User: I'd like to learn what makes a small binder better against one particular protein. What is the target?

Model: It is a YCII-related domain-containing protein from the bacterium Janthinobacterium sp. AD80, possibly just one domain of the full protein. The binder is a minibinder of 82 residues.

User: Here are the sequences we start from.

Target: MNDYIIFMHDDTETPVDVATPAWDSYFAMLRASGRFCGGSSIDAGVCVHRSGQAREVTPHLSGYIRVQAESIDDAKRLLIGNPVLNAGGTLEIRELPQD

Starting binder: SEEEGLSEEQREILRRGLDEIREILRRAGEEASKEALHAALAEAANATVSAFRARGHRRAHVVFPRALRKLMMKFFAEQDQQ

The predicted pose of the binder on its target:
Amino acid sequence: MNDYIIFMHDDTETPVDVATPAWDSYFAMLRASGRFCGGSSIDAGVCVHRSGQAREVTPHLSGYIRVQAESIDDAKRLLIGNPVLNAGGTLEIRELPQD
Amino acid sequence: SEEEGLSEEQREILRRGLDEIREILRRAGEEASKEALHAALAEAANATVSAFRARGHRRAHVVFPRALRKLMMKFFAEQDQQ
């Protein structure tokens, strides 16, 4: 099992959506899988650099989840039912190194 | 920010809509059923959409659903130990 962080971007295509059960259902499925390791939304931030001249905050991030999976292809299966994906948004899977 | 380009009235409608959603979520542990919770959230979200629809403003129609999505994601992602 490897650790993955999955960033949800803010590039969804769908207009106002009142399907609030979709988030509840998605996280219920993730928890039932035994592979969910946490998540939250992402909002405003700042960058800090020792020179005082920091780069701009990484744009386009709206949230993240952490999951355990056997591979990136296995992690993709955990995106089934994700409301950002279903709304045409981008999901970015990154492996978190162990050891 | 996402609120730039909104009139003062539109920012107030957005703020009130999001505050109502936050209050419903804050009380979610007191709800007897998930169906009642989701019905309350849908009603509050629809009321906010309806308030913006009368103004015909395209930016508000995008800003509110983005903010709502972040609130929903945060709340349900952070329901660990349940």
């Amino acid at each position: 099992m490897n650790d993955y962080i999955i960033f949800m971007h803010d590039d969804t295509e769908t207009p106002v959506d009142v399907a609030t059960p979709a988030w509840d259902s998605y996280f219920a499925m993730l928890r039932a899988s035994g592979r969910f390791c946490g998540g939250s939304s992402i909002d405003a931030g700042v960058c800090v650099h020792r020179s005082g001249q920091a780069r701009e905050v990484t744009p386009h991030l709206s949230g993240y989840i952490r999951v355990q999976a056997e591979s990136i292809d296995d992690a993709k299966r955990l995106l089934i039912g994700n409301p950002v994906l279903n709304a045409g948004g981008t999901l970015e899977i990154r492996e978190l190194p162990q050891d | 920010s996402e609120e730039e380009g909104l009139s003062e009235e539109q920012r107030e409608i957005l703020r009130r809509g999001l505050d109502e959603i936050r209050e419903i979520l804050r009380r979610a542990g007191e709800e007897a059923s998930k169906e009642a919770l989701h019905a309350a959230l849908a009603e509050a979200a629809n009321a906010t959409v309806s308030a913006f629809r009368a103004r015909g403003h395209r930016r508000a129609h995008v800003v509110f659903p983005r903010a709502l999505r972040k609130l929903m994601m945060k709340f349900f992602a952070e329901q660990d130990q349940q």

User: Where does the binder sit, and how do we know?

Model: The site combines a greasy patch with charged surroundings. Target residues Trp23, Asp24, Phe27, Ala28 and Arg31 lie on one helix, and Pro83, Val84 and Ala87 on another. Strand residues such as Met8, Gly39 and Ser41 sit alongside, and a loop running from Asp10 to Val16 carries several acidic groups. In the starting model, binder helix 3 does most of the work, with Met73 and Phe76 on the greasy patch, while Lys34 and His38 on helix 2 reach target Asp24. Everything here is computed, not measured: the structures are models, and the effect of each mutation is inferred from how a structure prediction model scores the interface. Whether any of these designs binds in reality is unknown.

User: Let's begin on helix 3 with Arg69 to Glu. The arginine hydrogen-bonds to target Thr12 and packs against Trp23. What does reversing its charge do?

Model: The mutant is predicted to destabilize the complex strongly, so the working design stays as it is. The model no longer settles on a reliable binding arrangement, so there are no new contacts to read. A likely reason is charge: glutamate is negative, and the nearby target loop already holds Asp10, Asp11 and Glu13.

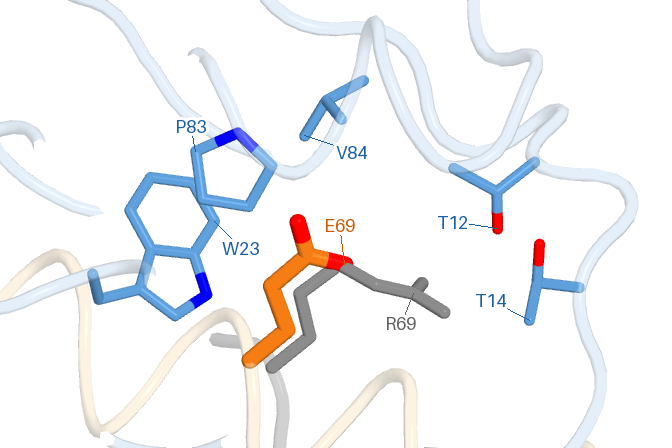
Arg69 to Glu on the binder, laid onto the earlier pose, with the old side chain in gray, the new one in orange and target residues Thr12, Thr14, Trp23, Pro83 and Val84 in blue. The close-ups each come from a single predicted structure, whose polar contacts are dashed; the description keeps to bonds found in a majority of the models.

User: What if position 69 keeps its positive charge? The next mutant pairs Arg69 to Lys with Arg66 to Tyr. In the starting model, Arg66 only grazes target Asp10.

Model: This pair, too, is predicted to destabilize the complex by a large margin, and neither mutation is kept. Again the model gives no dependable pose. Tyrosine removes a positive charge near an acidic loop, which may contribute, but with two mutations made together the loss can't be assigned to either one.

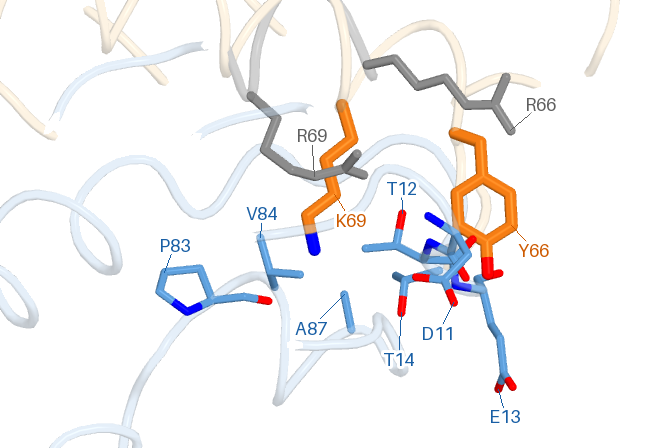
Arg69 to Lys and Arg66 to Tyr on the binder, laid onto the earlier pose, near target residues Asp11, Thr12, Glu13, Thr14, Pro83, Val84 and Ala87.

User: Now Phe76 to Asn, further along helix 3. The phenylalanine packs on target Trp23, Asp24 and Phe27, and its backbone hydrogen-bonds to Arg31. Can a small polar side chain stand in?

Model: The prediction says no: the mutant is expected to destabilize the complex severely, and Phe76 stays. No trustworthy pose remains to compare. Asparagine is smaller and polar, so it probably can't replace the greasy surface that the aromatic ring offers to Trp23 and Phe27.

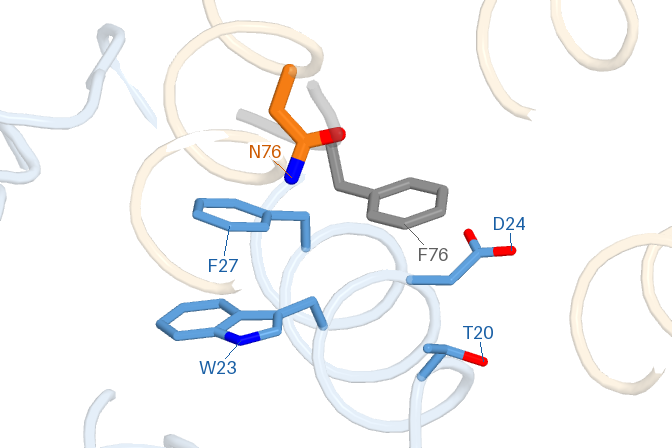
Phe76 to Asn on the binder, laid onto the earlier pose, with target residues Thr20, Trp23, Asp24 and Phe27.

User: Next is Lys74 to Thr, also on helix 3. The lysine makes only slight contact with target Ser40 and Ser41. Does it matter?

Model: It appears to matter a great deal. The mutant is predicted to be far less stable in complex than the working design, which is unchanged. The binding pose becomes unreliable here as well. The lysine's slight contacts don't explain so large a loss, so the cause remains open.

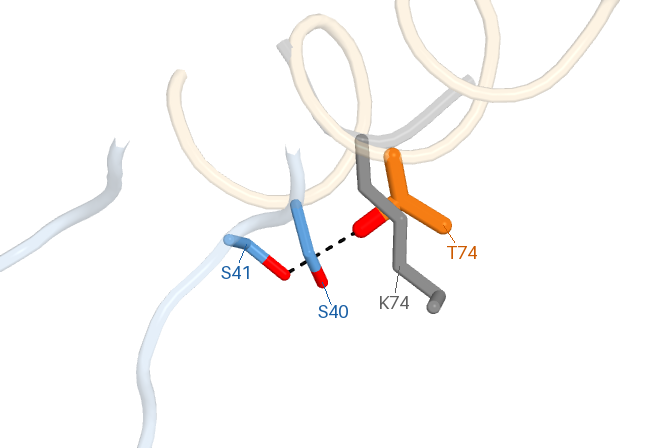
Lys74 to Thr on the binder, with target residues Ser40 and Ser41.

User: Then Ala77 to Val. This alanine is on helix 3, packed against target Phe27 and Gly39, with a backbone hydrogen bond to Arg31. What does a slightly larger side chain do?

Model: It is predicted to stabilize the complex, and Val77 joins the working design. Valine keeps the same partners, including the backbone hydrogen bond. Elsewhere, binder Val49 now packs on target Val18, and Val62 on Pro15. The likely benefit is extra greasy surface against Phe27 without a change in how the helix sits.

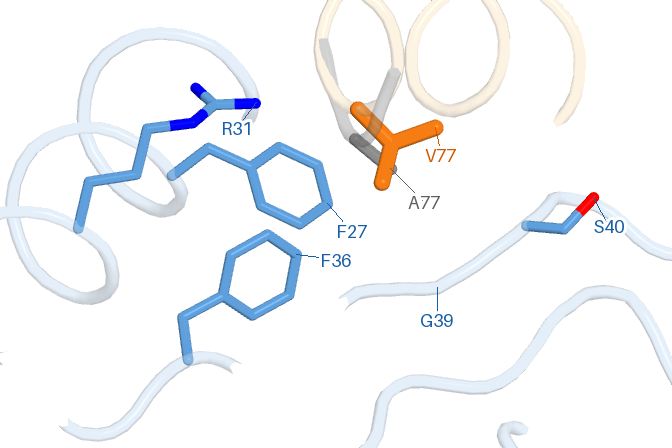
Ala77 to Val on the binder, with target residues Phe27, Arg31, Phe36, Gly39 and Ser40.

User: With Val77 in place, consider His61 to Leu, near the start of helix 3. The histidine packs on target Pro15.

Model: This mutant is also predicted to stabilize the complex, so the working design now carries Leu61 and Val77. Leucine rests on the same proline, and binder Asp80 now touches target Arg31. Leucine is more hydrophobic than histidine, which probably suits a proline surface better.

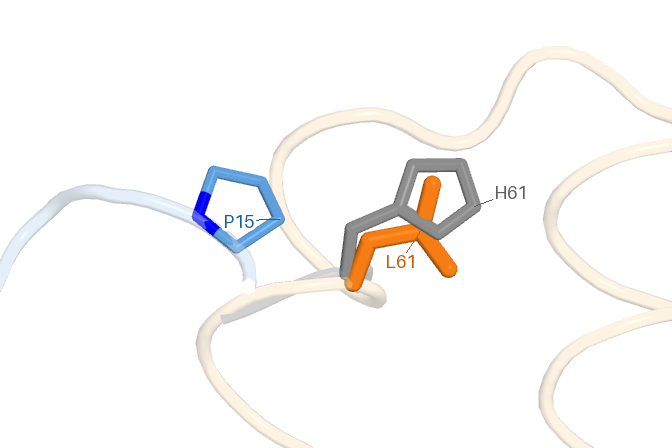
His61 to Leu on the binder, with target residue Pro15.

User: Back to position 66, this time alone: Arg66 to Lys. In the current model the arginine hydrogen-bonds to the backbone of target Asp10 and Thr12 and to His60, and forms a salt bridge with Glu13. Is lysine, with the same charge, enough?

Model: Apparently not. The mutant is predicted to destabilize the complex strongly, and Arg66 is retained. Lysine keeps its contact with Asp10, including a hydrogen bond to the backbone there, but loses Thr12, Glu13 and His60. Binder Arg59 also loses its salt bridge with Glu13. Lysine has fewer hydrogen-bonding groups than arginine, so it probably can't hold as many partners at once.

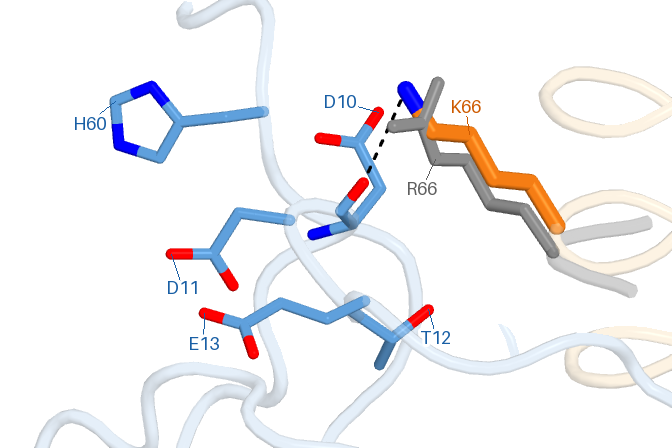
Arg66 to Lys on the binder, with target residues Asp10, Asp11, Thr12, Glu13 and His60.

User: What about the far end of the chain? Glu2 to Met changes a loop residue that only brushes target His60.

Model: The complex is predicted to be about as stable as before, so the mutation is not carried forward. Met2 finds no lasting contact, and binder Arg69 stops packing on Asp10. Glu2 had little to lose, which probably explains the flat result.

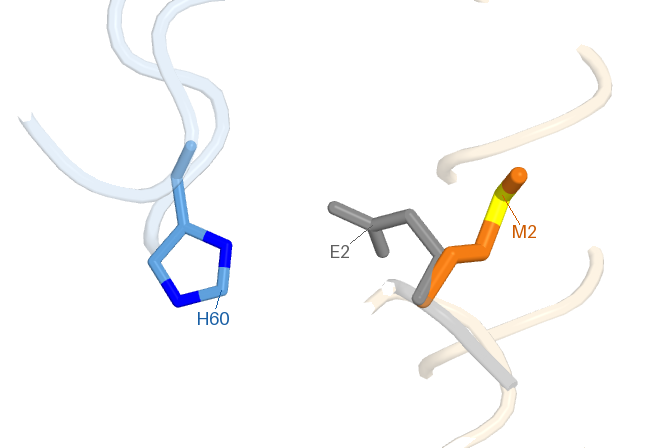
Glu2 to Met on the binder, with target residue His60.

User: Arg53 to Ala, on helix 2, removes a residue that forms a salt bridge with target Asp17. Is that costly?

Model: No clear change in stability is predicted, and the working design keeps Arg53. Ala53 touches nothing steadily, so the salt bridge is gone, as is Arg69's packing on Asp10. Perhaps the bridge is exposed to water, where such pairs often add little.

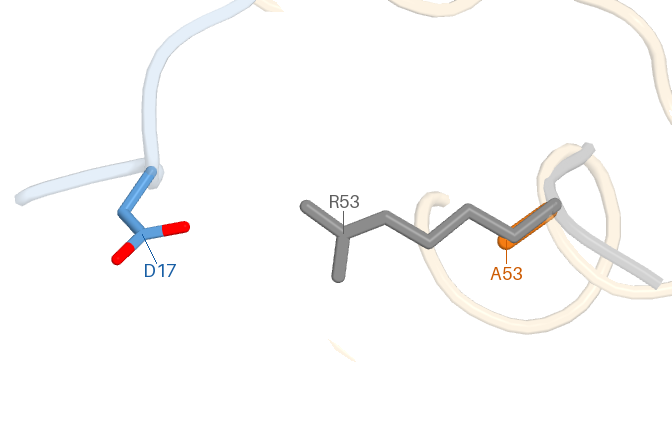
Arg53 to Ala on the binder, with target residue Asp17.

User: Also on helix 2, Leu41 to Phe enlarges a residue that packs on target Thr20.

Model: That mutant is predicted to destabilize the complex, though not as drastically as the severe losses so far. Leu41 stays. Phe41 actually touches more of the target, reaching Val18 as well as Thr20. The bulkier ring may be hard to accommodate, and the added contact evidently doesn't make up for it.

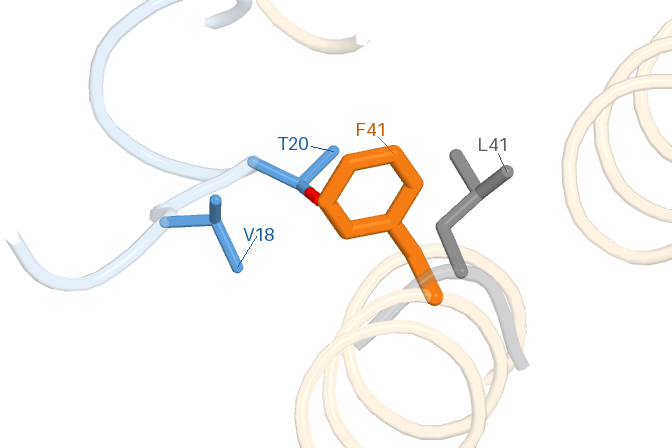
Leu41 to Phe on the binder, with target residues Val18 and Thr20.

User: Position 2 again, with Glu2 to Gln. The glutamate still only brushes target His60, and glutamine is similar in size but uncharged.

Model: The predicted stability of the complex is essentially unchanged, and Glu2 remains. Gln2 makes no steady contact. The model also loses the Arg53 salt bridge with Asp17 and Arg69's packing on Asp10, without a clear penalty. The charge at position 2 seems to count for little.

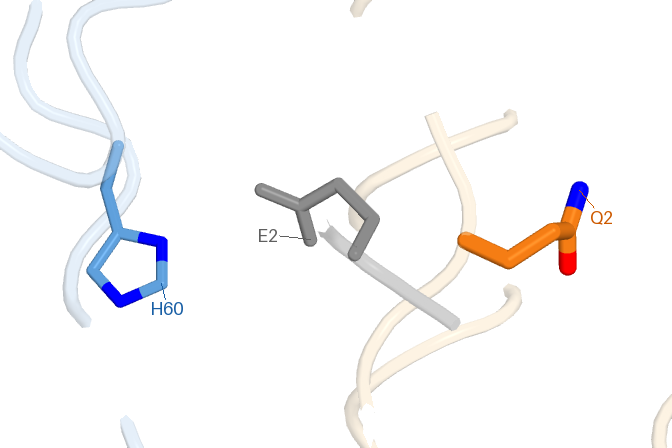
Glu2 to Gln on the binder, with target residue His60.

User: Leu68 to Met, on helix 3, swaps one greasy side chain for another. Leu68 packs on target Val18.

Model: The mutant is predicted to be neither clearly more nor clearly less stable in complex, so Leu68 stays. Met68 still packs on Val18. Around it, Lys34 packs on Asp24 and His38 gains a backbone hydrogen bond to Thr20, while Arg69 loses its packing on Asp10. Both side chains are hydrophobic and similar in size, which fits the lack of change.

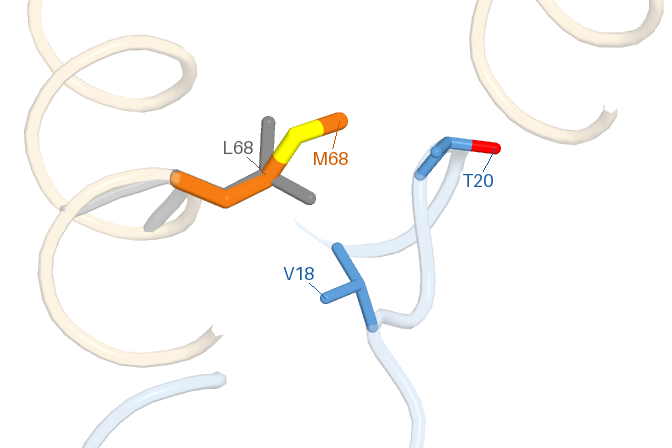
Leu68 to Met on the binder, with target residues Val18 and Thr20.

User: Now two mutations on helix 3: Met72 to Gln and Asp80 to Tyr. Met72 packs on target Thr20 and Trp23, and Asp80 packs on Arg31.

Model: Together they are predicted to stabilize the complex, and both enter the working design beside Leu61 and Val77. Gln72 only skims Thr20 and Trp23. Tyr80 packs on Asp24, Phe27, Ala28 and Arg31, and hydrogen-bonds to both the side chain and the backbone of Asp24. Next to it, Gln81 now reaches Phe36, Gly38 and Gly39. Arg53's salt bridge and Arg69's packing on Asp10 disappear. The tyrosine's aromatic, polar-tipped side chain is a plausible source of the gain, but the pair was not separated.

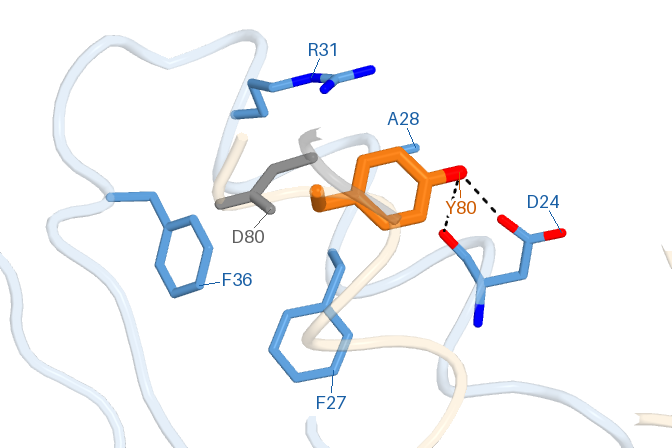
Asp80 to Tyr on the binder, with target residues Asp24, Phe27, Ala28, Arg31 and Phe36.

User: From that design, Lys34 to Val and Leu41 to Phe are made together on helix 2. Lys34 packs on target Asp24 and forms a salt bridge with it, while Leu41 now has no steady partner.

Model: The double mutant is predicted to destabilize the complex, and neither mutation is kept. Val34 scarcely meets Asp24, and Phe41 has no lasting contact, although Arg53 regains its salt bridge with Asp17. Losing a positive charge beside Asp24 may hurt, but Leu41 to Phe was already unfavorable alone in an earlier background, so the shares can't be divided.

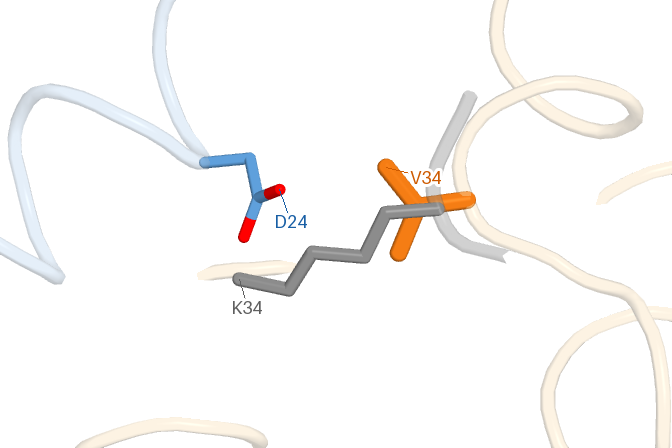
Lys34 to Val on the binder, with target residue Asp24.

User: Let's take Arg69 to Lys by itself. Arg69 now forms a salt bridge with target Asp10, hydrogen-bonds through its backbone to Trp23, and packs on Pro83 and Ala87.

Model: By itself, it is predicted to leave the stability of the complex about where it was, so Arg69 stays. Lys69 keeps the salt bridge and the backbone hydrogen bond, and packs on Asp10, Pro21, Val84 and Ala87. Gln72 gains contact with Pro21, while Gln81 loses Phe36. Retaining the positive charge near Asp10 probably explains the tolerance.

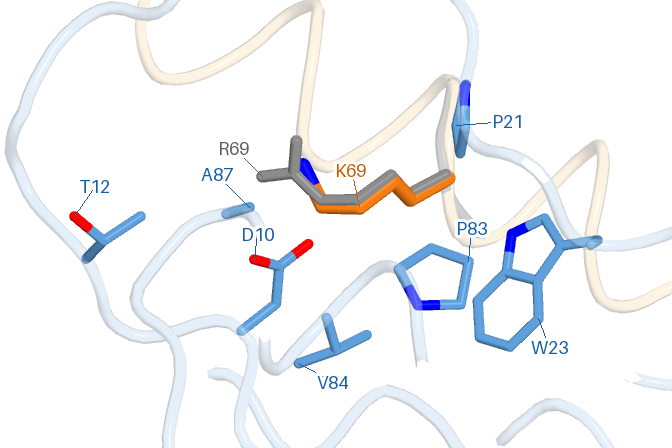
Arg69 to Lys on the binder, with target residues Asp10, Thr12, Pro21, Trp23, Pro83, Val84 and Ala87.

User: And Arg69 to Lys combined with Arg66 to Glu? Arg66 still holds the backbone of Asp10 and Thr12, packs on Asp10 and His60, and has its salt bridge with Glu13.

Model: This mutant is predicted to destabilize the complex, and the working design is unchanged. Glu66 has only faint contact with Asp10 and Ser62. Lys69 shifts to Val16, Trp23 and Ser62, and Arg59 loses its salt bridge with Glu13. Phe76 also stops packing on Phe27, although Gln72 gains Trp23. Since Arg69 to Lys alone is roughly neutral in this same background, suspicion falls on Glu66, whose negative charge would face Asp10 and Glu13.

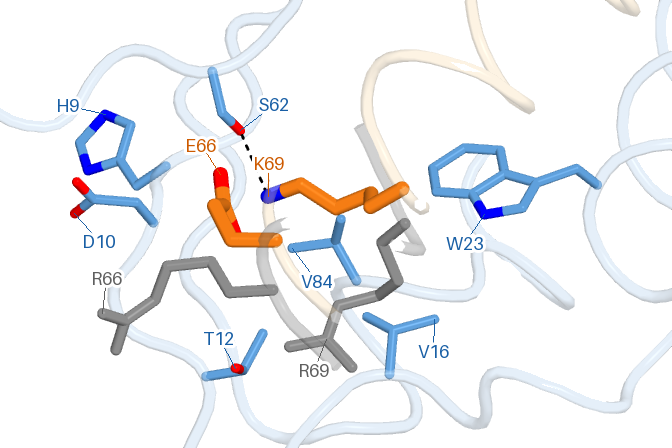
Arg69 to Lys and Arg66 to Glu on the binder, with target residues His9, Asp10, Thr12, Val16, Trp23, Ser62 and Val84.

User: Finally, Arg53 to Glu, a charge reversal on helix 2. In the current model Arg53 has no steady target contact.

Model: The predicted stability barely moves, and Arg53 remains. Glu53 has no steady contact either. With nothing held before or after, the position is probably too peripheral for its charge to matter much.

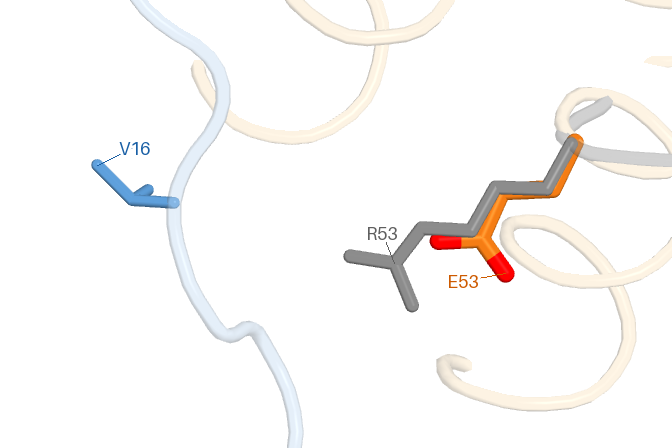
Arg53 to Glu on the binder, with target residue Val16.

User: So which design comes out best?

Model: The one carrying His61 to Leu, Met72 to Gln, Ala77 to Val and Asp80 to Tyr. It is predicted to form a far more stable complex than the starting design.

Final binder: SEEEGLSEEQREILRRGLDEIREILRRAGEEASKEALHAALAEAANATVSAFRARGHRRALVVFPRALRKLQMKFFVEQYQQ

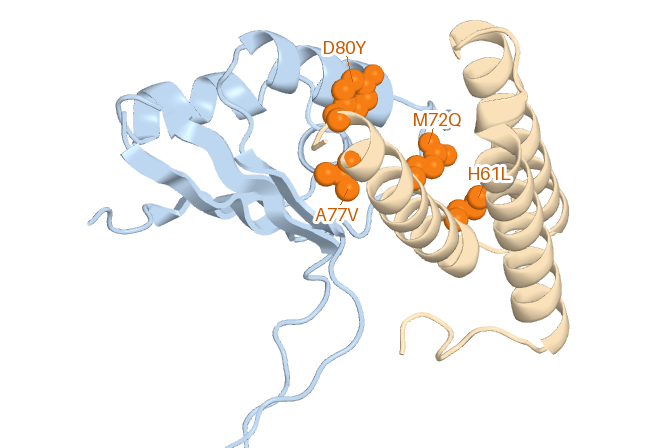
The whole final complex, with the target in pale blue, the binder in pale orange and the side chains that differ from the start shown as orange spheres.

User: What does this target want from a binder, then?

Model: The predictions favor a greasy stretch on helix 3 flanked by positive charge. At position 76, a large aromatic residue suits Trp23 and Phe27, and a small polar one should be avoided. Position 77 favors valine over alanine against Phe27 and Gly39, and position 61 favors leucine over histidine against Pro15. Tyrosine at 80 looks well matched to Asp24, Phe27 and Arg31, though it was only tested together with Gln72.

Facing the acidic loop, position 66 calls for arginine specifically: even lysine is predicted to be much worse, and the tyrosine and glutamate mutants also lost, each alongside Lys69. Position 69 needs a positive charge, from either arginine or lysine, and glutamate there is best avoided.

On helix 2, leucine is preferred to phenylalanine at 41. A lysine at 34 makes sense beside Asp24, but its value was never isolated. Lys74 is worth keeping, even though its contacts don't show why. Leucine and methionine look interchangeable at 68, and positions 2 and 53 tolerate every change tried, so effort is better spent elsewhere.